# A minibinder for 50S ribosomal protein L11 methyltransferase

The target was 50S ribosomal protein L11 methyltransferase from unclassified Anaerolineae, possibly a single domain of it.

Target sequence: MKLGANFALGVDTDEAAVKVSRENADVNGIAAGQFTLGIGSVPEILEGRFGVRSAPLVLANILAPVIIRLFDDGLADLVAPGGVLILSGILQEQVESVVSAAQAHGMELIEKKQMGDWVALLVQDSRVEDQDQSRITNHDSRISIL

Starting binder: SEELRQAIRDVVESLPPGIKPPGVTREEFYQANRVHIALLYRVMSGGEVDEEDVDRLADEYVERDYERSRRR

A model of the two together, with the target as the first chain:
């Protein structure tokens, strides 16, 4: 394995869901060495339980009230400098509350994608000055929360 | 381009498979995941794949995942 090689970390607080996800990954032939699944959420990642504390791409595909709570737990800190966070599981009427939570934690909305009543949001640390160079950065390493 | 589409598909298929959370209908889960995957395709492609193509790729992915979940 190369130093600085790509990784994928997925976490869920439900042990049964993690077990099913491992079984599905094995059936689909996904290489175990590039793919880590663990039991936990944001605090467990930040304490280093899974060997990484941040990534250039972070995915939170869970319901909006949980996303808002995760910001209080440090979700924005999982995003490496110049990285991005994708938020989903959001109904159109919940967008304002989720964006407000992101802004309260130093992130700004870059893009909104809507299909029907469901929304996904792309957010980024608002304090990053040279976003263009950071946006060219490879997004192959990632953290997924659900 | 076919090479770009295959590269994006490889990355998306490396994501942990989603499990429908309690209190969400199967249709709600399908629709929420659809938009999630579409945005992911757009981000991973750096905007090189247009909107209709990202929507179609997302539909193809979640249709496969939805069909598999029904058979389990």
């Amino acid at each position: 394995m190369k130093l600085g090689a790509n990784f994928a970390l997925g976490v869920d607080t439900d042990e049964a869901a993690v077990k099913v996800s491992r079984e599905n990954a094995d059936v689909n032939g996904i290489a175990a060495g590039q793919f880590t699944l663990g039991i936990g959420s944001v605090p467990e990642i930040l304490e280093g339980r899974f060997g990484v504390r941040s990534a250039p791409l972070v995915l939170a595909n869970i319901l909006a009230p949980v996303i808002i709570r995760l910001f209080d737990d440090g979700l924005a800190d999982l995003v490496a400098p110049g990285g991005v966070l994708i938020l989903s599981g959001i109904l159109q009427e919940q967008v304002e509350s989720v964006v407000s939570a992101a802004q309260a934690h130093g992130m700004e909305l870059i893009e909104k994608k809507q299909m029907g009543d469901w929304v996904a949001l792309l957010v980024q640390d608002s304090r990053v000055e040279d976003q263009d160079q950071s946006r060219i950065t490879n997004h192959d390493s990632r953290i997924s929360i659900l | 381009s076919e090479e770009l589409r295959q590269a994006i598909r490889d990355v998306v298929e490396s994501l942990p498979p989603g499990i429908k959370p309690p209190g969400v209908t199967r249709e709600e889960f399908y629709q929420a995941n659809r938009v999630h995957i579409a945005l992911l395709y757009r981000v991973m492609s750096g905007g090189e794949v247009d909107e209709e193509d990202v929507d179609r790729l997302a539909d193809e992915y979640v249709e496969r995942d939805y069909e598999r979940s029904r058979r389990r």

All structures and binding outcomes here were predicted by computer, not measured.

## The binder's loop and second helix

Round 1 tested P16F in the binder's loop, where Pro16 rested against target Phe35 and Leu37. The variant ranked lower than the starting design, which remained the template. Phe16 lay against target Asn61 instead, and the binder's first helix lost its hydrogen bonds to target Arg142. Replacing the rigid proline probably disturbed the loop and the helix before it.

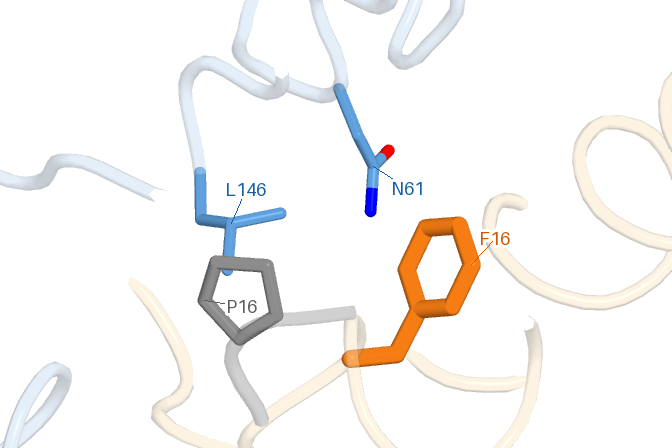
P16F near target Asn61 and Leu146, with the old binder laid onto the new pose; in close-ups the old side chain is gray, the new one orange and target residues blue. Each close-up shows one of several predicted models, with close polar atoms joined by dashes; the description keeps to bonds found in a majority of the models.

Round 2 introduced L39E in the second helix. Leu39 had nestled among target Ile86, Lys113, Ala120, Leu121 and Leu122. The substitution was predicted to be strongly deleterious, and no reliable pose emerged. Burying a carboxylate in this largely nonpolar patch would be costly, and the nearby lysine apparently could not compensate.

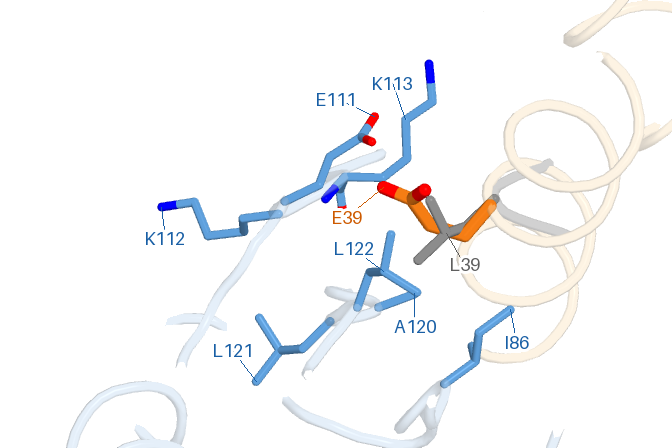
L39E laid onto the earlier design's pose, with target Ile86, Glu111, Lys113, Ala120 and Leu122.

In round 3, M44L replaced a second-helix methionine that touched target His139. The variant scored above the template and took its place. Leu44 met target Asn138, and the binder shifted, bringing its Val11 against target Leu59 and its Tyr30 and Gln31 against target Met115. The benefit may have come from this reseating more than from leucine's own contact.

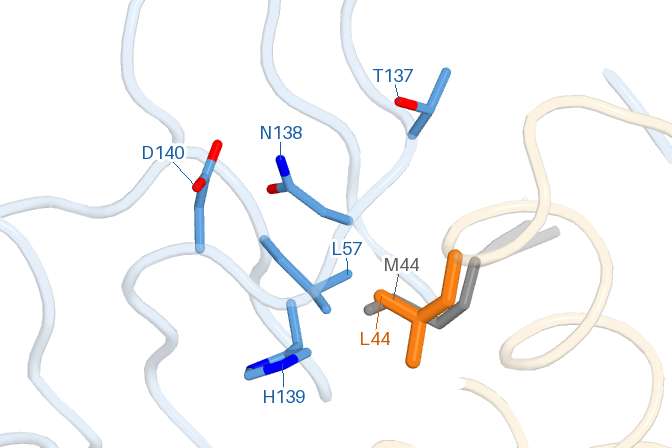
M44L beside target Leu57, Asn138 and His139.

Round 4 combined P16E and R42L. Pro16 now leaned on target Leu146, while Arg42, in the second helix, formed a salt bridge with target Glu111. The pair ranked far lower, and the complex could not be modelled with confidence. The loop had lost a proline and the helix a charge partner, but their effects could not be separated.

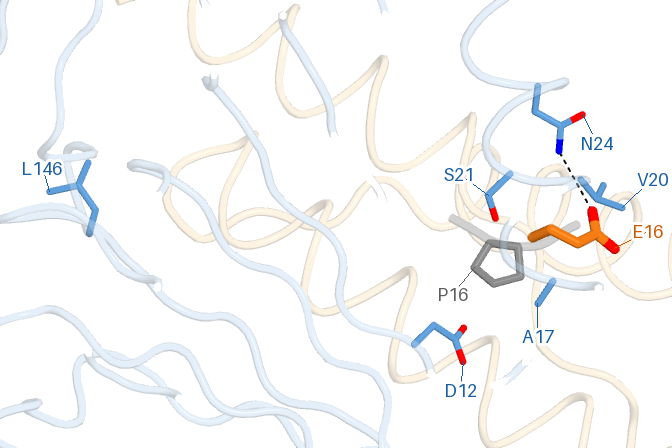
P16E among target Asp12, Ala17, Val20, Ser21 and Leu146.

Round 5 paired P17G, at a loop proline with no lasting target contact, with L39Y, at the leucine in the nonpolar patch. Together they were predicted to impair binding severely. Tyr39 kept most of leucine's neighbors and hydrogen-bonded to target Glu111, and Gly17 grazed target Ser21 and Leu146. However, the binder moved and lost the Leu59 and Met115 contacts gained in round 3. The bulky ring or a looser loop could have been responsible.

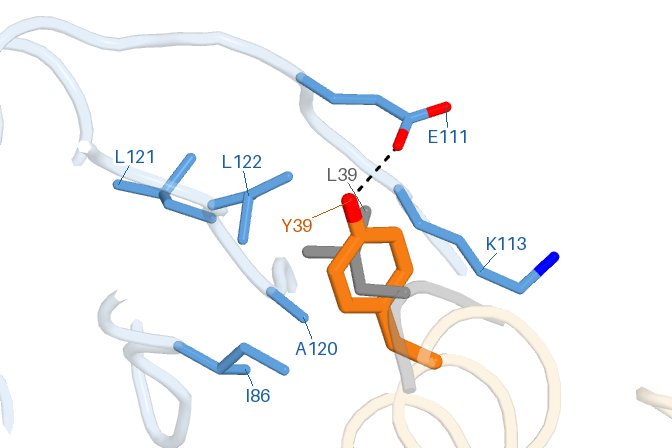
L39Y with target Ile86, Glu111, Lys113, Ala120 and Leu122.

## Along the binder's helices

Round 6 made A7S in the first helix and S45L in the second, at positions that had no consistent contact with the target. This design scored far below the template. Ser7 only brushed target Leu3, and Leu45 found no stable partner, yet the pose shifted and the same Leu59 and Met115 contacts disappeared. The new side chains' contacts did not explain so large a loss.

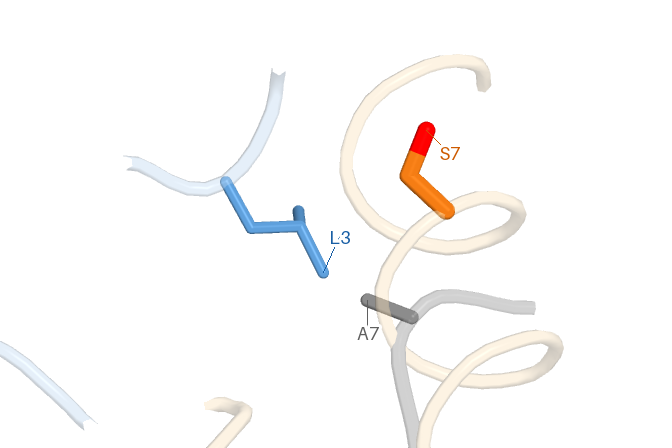
A7S near target Leu3, with the old binder laid onto the new pose.

In round 7, R34Y and L39W altered the second helix, where Arg34 lay against target Met115 and Leu39 filled its patch. The combination was predicted to be highly deleterious and gave no trustworthy pose. Tryptophan may have been too large for the site, as tyrosine may have been, although neither was tested alone.

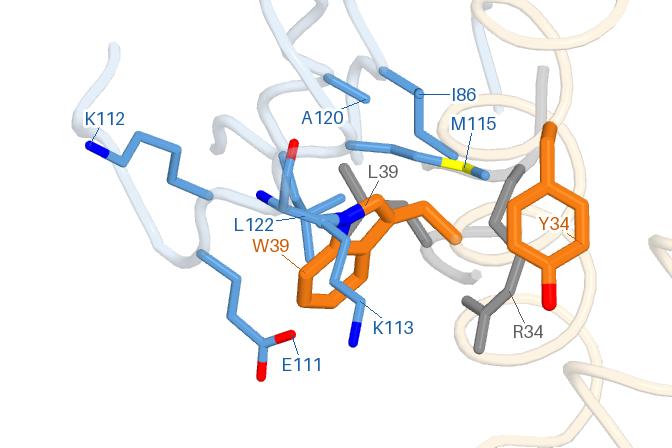
L39W and R34Y with target Ile86, Lys113, Met115, Ala120 and Leu122.

Round 8 brought D10I and S14M to the first helix. The backbone of Asp10 had hydrogen-bonded to target Arg142, and Ser14 had touched target Phe35. The variant ranked lower. Met14 still met Phe35, but Ile10 merely skimmed target Ile30, and both the hydrogen bond and binder Val11's contact with Arg142 were gone. The added nonpolar bulk seemed to gain too little to offset this.

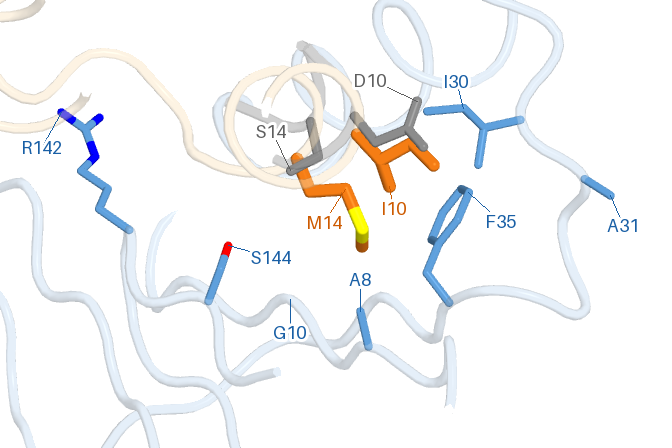
S14M and D10I near target Ile30, Phe35 and Arg142.

Round 9 tested E13Y, at a first-helix glutamate that only just reached target Asn24 and Asn28. The substitution was predicted to be neutral and was not kept. Tyr13 settled against Asn28, but an aromatic ring on this polar edge probably buried little useful surface.

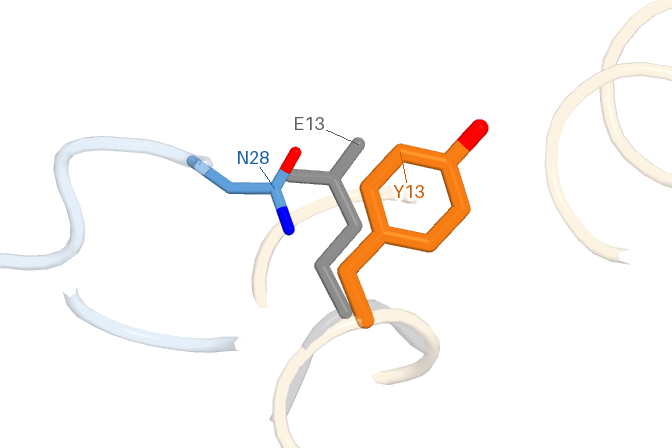
E13Y beside target Asn28.

Round 10 joined V11I with R68Y, near the binder's C-terminus. Val11 had sat against target Leu59 and Arg142, and Arg68 had hydrogen-bonded to target Asn24. The design scored well below the template. In a shifted pose, Ile11 left Leu59 and made only glancing contact with target His139, Asp140 and Arg142, while Tyr68 rested on target Val27 and Asn28. Either a poorer fit at position 11 or the lost hydrogen bond might have contributed.

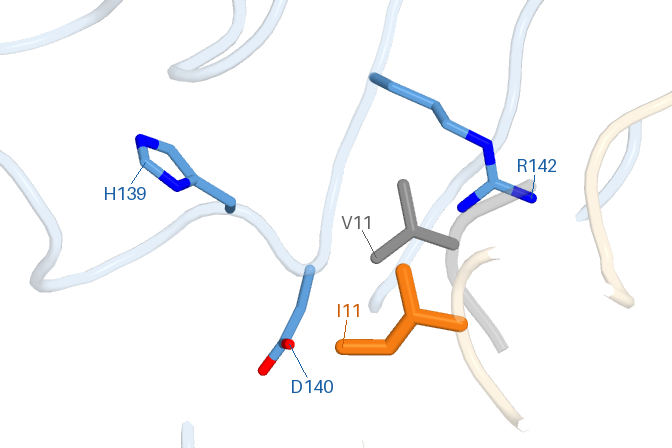
V11I near target His139, Asp140 and Arg142, with the old binder laid onto the new pose.

Round 11 combined A7L, at an alanine with no regular partner, with L44M, which reverted the leucine touching target Asn138. A large impairment of binding was predicted. Leu7 reached target Leu3 and Met44 grazed target Leu57, but the binder moved, and its Val11 and Tyr30 lost their contacts. This agreed with the preference for leucine in round 3, though A7L may have shared the blame.

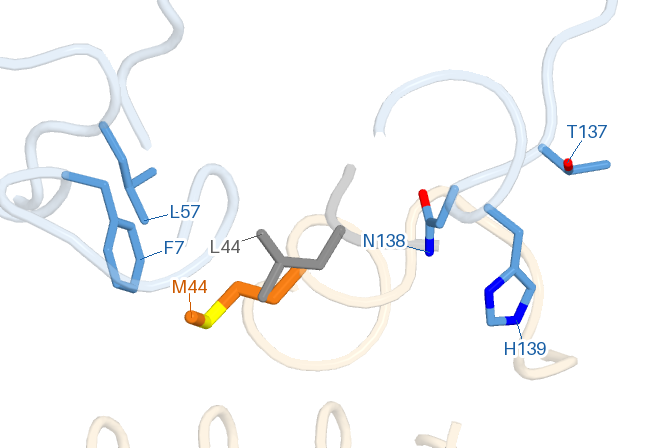
L44M with target Phe7, Leu57, Asn138 and His139.

## The loop and the edges of the interface

Round 12 introduced K20L and R42Y. Lys20, in the loop, had no steady partner, whereas Arg42 was salt-bridged to target Glu111. The pair was predicted to improve binding and was carried into the template. Leu20 packed against target Trp118, and Tyr42 spread across target Glu111, Lys113 and Leu122. Both plausibly buried more nonpolar surface, so neither could take sole credit. The salt bridge proved dispensable here, suggesting that its loss alone did not explain round 4.

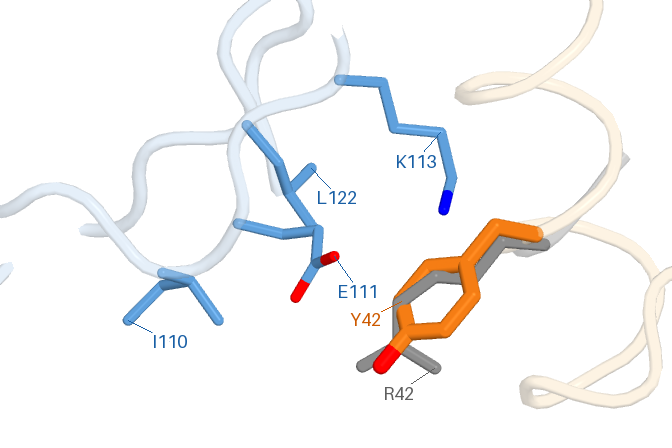
R42Y against target Glu111, Lys113 and Leu122.

In round 13, V11A and R68E replaced residues that were then touching target Arg142 and Val20, respectively. The variant ranked far below the template. Ala11 made a backbone hydrogen bond to Arg142 and Glu68 scarcely reached target Asn28, while the binder's loop lost contacts with target Ile62, Leu63 and Trp118. The harm may therefore have been indirect. As in round 10, positions 11 and 68 changed together and could not be judged separately.

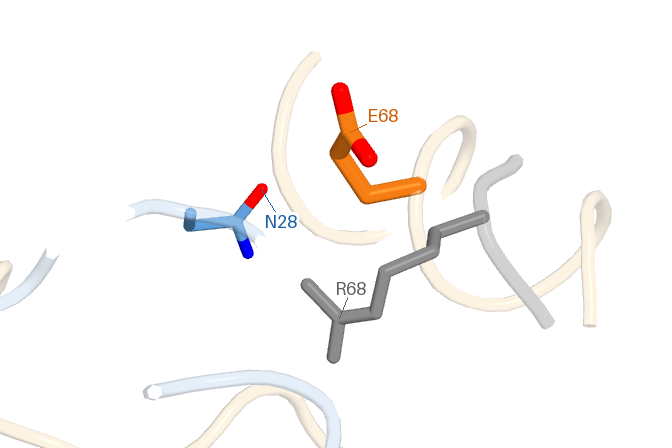
R68E near target Asn28, with the old binder laid onto the new pose.

Round 14 made E52A and D65N in the third helix, where neither residue had a persistent target contact. The pair was predicted to be beneficial, and the variant became the template. The new residues also stayed clear of the target, but binder Asp10, Val11 and Leu15 gained contacts with target Arg142, Leu59 and Ser144, respectively. Reduced negative charge or a subtle change in the helix might have helped; direct contacts offered no explanation.

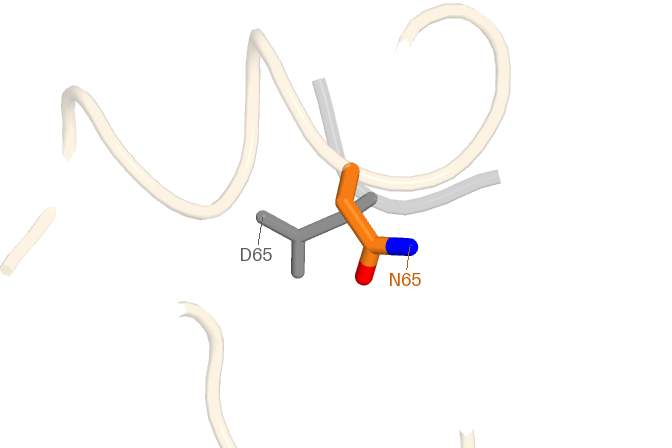
D65N, with no target residue close enough to be drawn.

Round 15 tested D10K with A32E. Asp10 had its backbone hydrogen bond to target Arg142, and Ala32, in the second helix, lay against target Trp118. The result ranked much lower. Lys10 only brushed target Ile30 and Gln34. Glu32 kept the Trp118 contact and hydrogen-bonded to the backbone of target Gly89, but binder Glu28 and Ile19 lost their holds on target Trp118 and Leu63. Crowding a charge into alanine's place may have outweighed the new bond, or Lys10 may have unsettled the first helix.

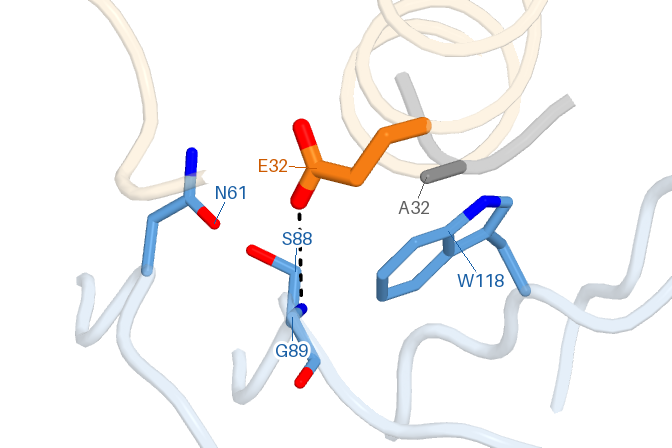
A32E among target Asn61, Ser88, Gly89 and Trp118.

In round 16, E28I replaced a second-helix glutamate resting on target Trp118. It scored about level with the template, which was retained. Ile28 touched the same ring, while contacts around the first helix and loop were exchanged. Glutamate's methylene groups probably already supplied what packing this position offered.

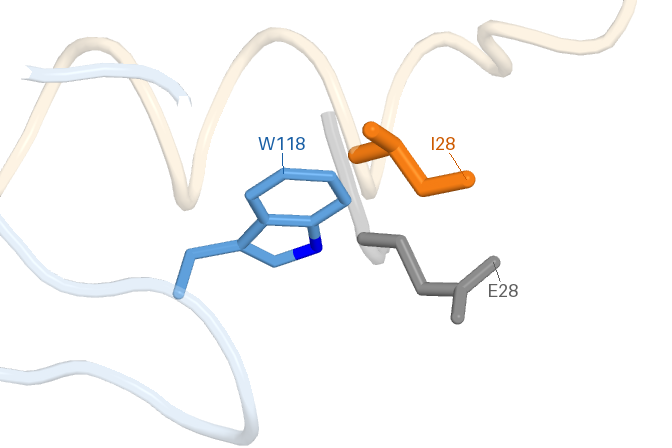
E28I against target Trp118.

Round 17 combined S14G and P16K. Ser14 had contacted target Ile30 and Phe35, and Pro16 had contacted target Ala17, Ser21 and Leu146. These substitutions were predicted to impair binding and were not adopted. Lys16 formed a salt bridge with target Asp12, but Gly14 made only faint contacts, and the loop lost packing against target Leu63 and Trp118. Adding glycine and removing proline probably made the segment too flexible.

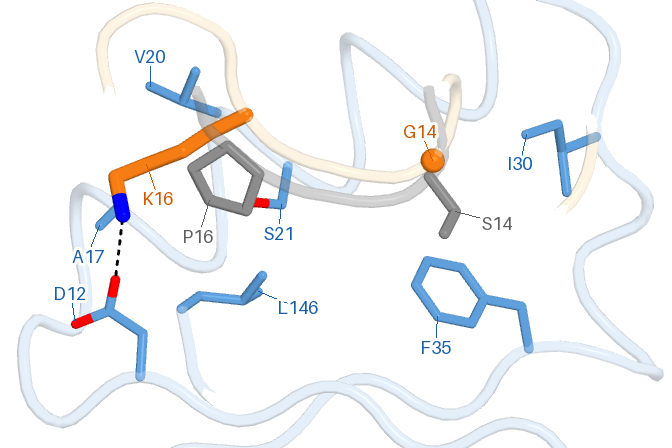
P16K and S14G with target Asp12, Ala17, Ser21, Ile30 and Phe35.

## What the target wants from a binder

The best design came from round 14 and carried K20L, R42Y, M44L, E52A and D65N. It ranked far higher than the starting binder, with a confidently predicted interface.

Final binder: SEELRQAIRDVVESLPPGILPPGVTREEFYQANRVHIALLYYVLSGGEVDEADVDRLADEYVERNYERSRRR

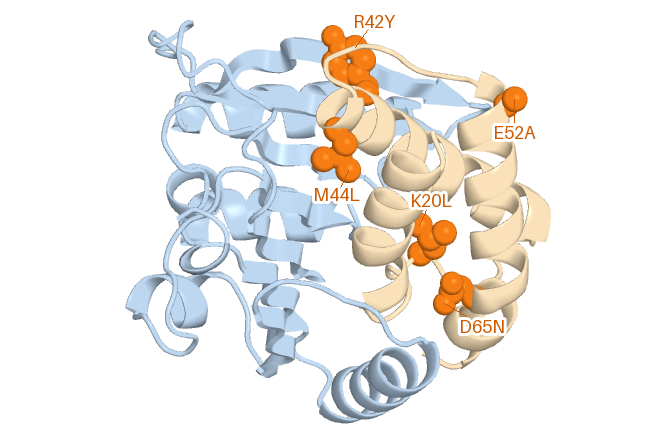
The final complex, with the target pale blue, the binder pale orange and side chains that differ from the start as orange spheres.

The predictions favored a second helix presenting mostly nonpolar side chains to the target's strands. Leu39 was central, set among target Ile86, Ala120 and Leu122. Binder Val35, Leu40 and Val43 extended this surface, and His36 hydrogen-bonded to target Ser88, although none of these was varied. Leucine was preferred to methionine at position 44, and tyrosine at 42 was favored together with leucine at 20.

Target Trp118 gathered binder Leu20, Pro21 and the small Ala32, while position 28 accepted either glutamate or isoleucine. Further along, the favored designs kept Asp10 and Val11 by target Arg142, a small serine at 14 and a rigid proline at 16. Removing two acidic side chains from the third helix also helped, for reasons that remained unclear.

The predictions argued against glutamate at position 39 and, less certainly, against large aromatics there, a charge at 32 or a more flexible loop. New hydrogen bonds and salt bridges did not rescue variants that gave up packing against target Leu63, Met115 or Trp118.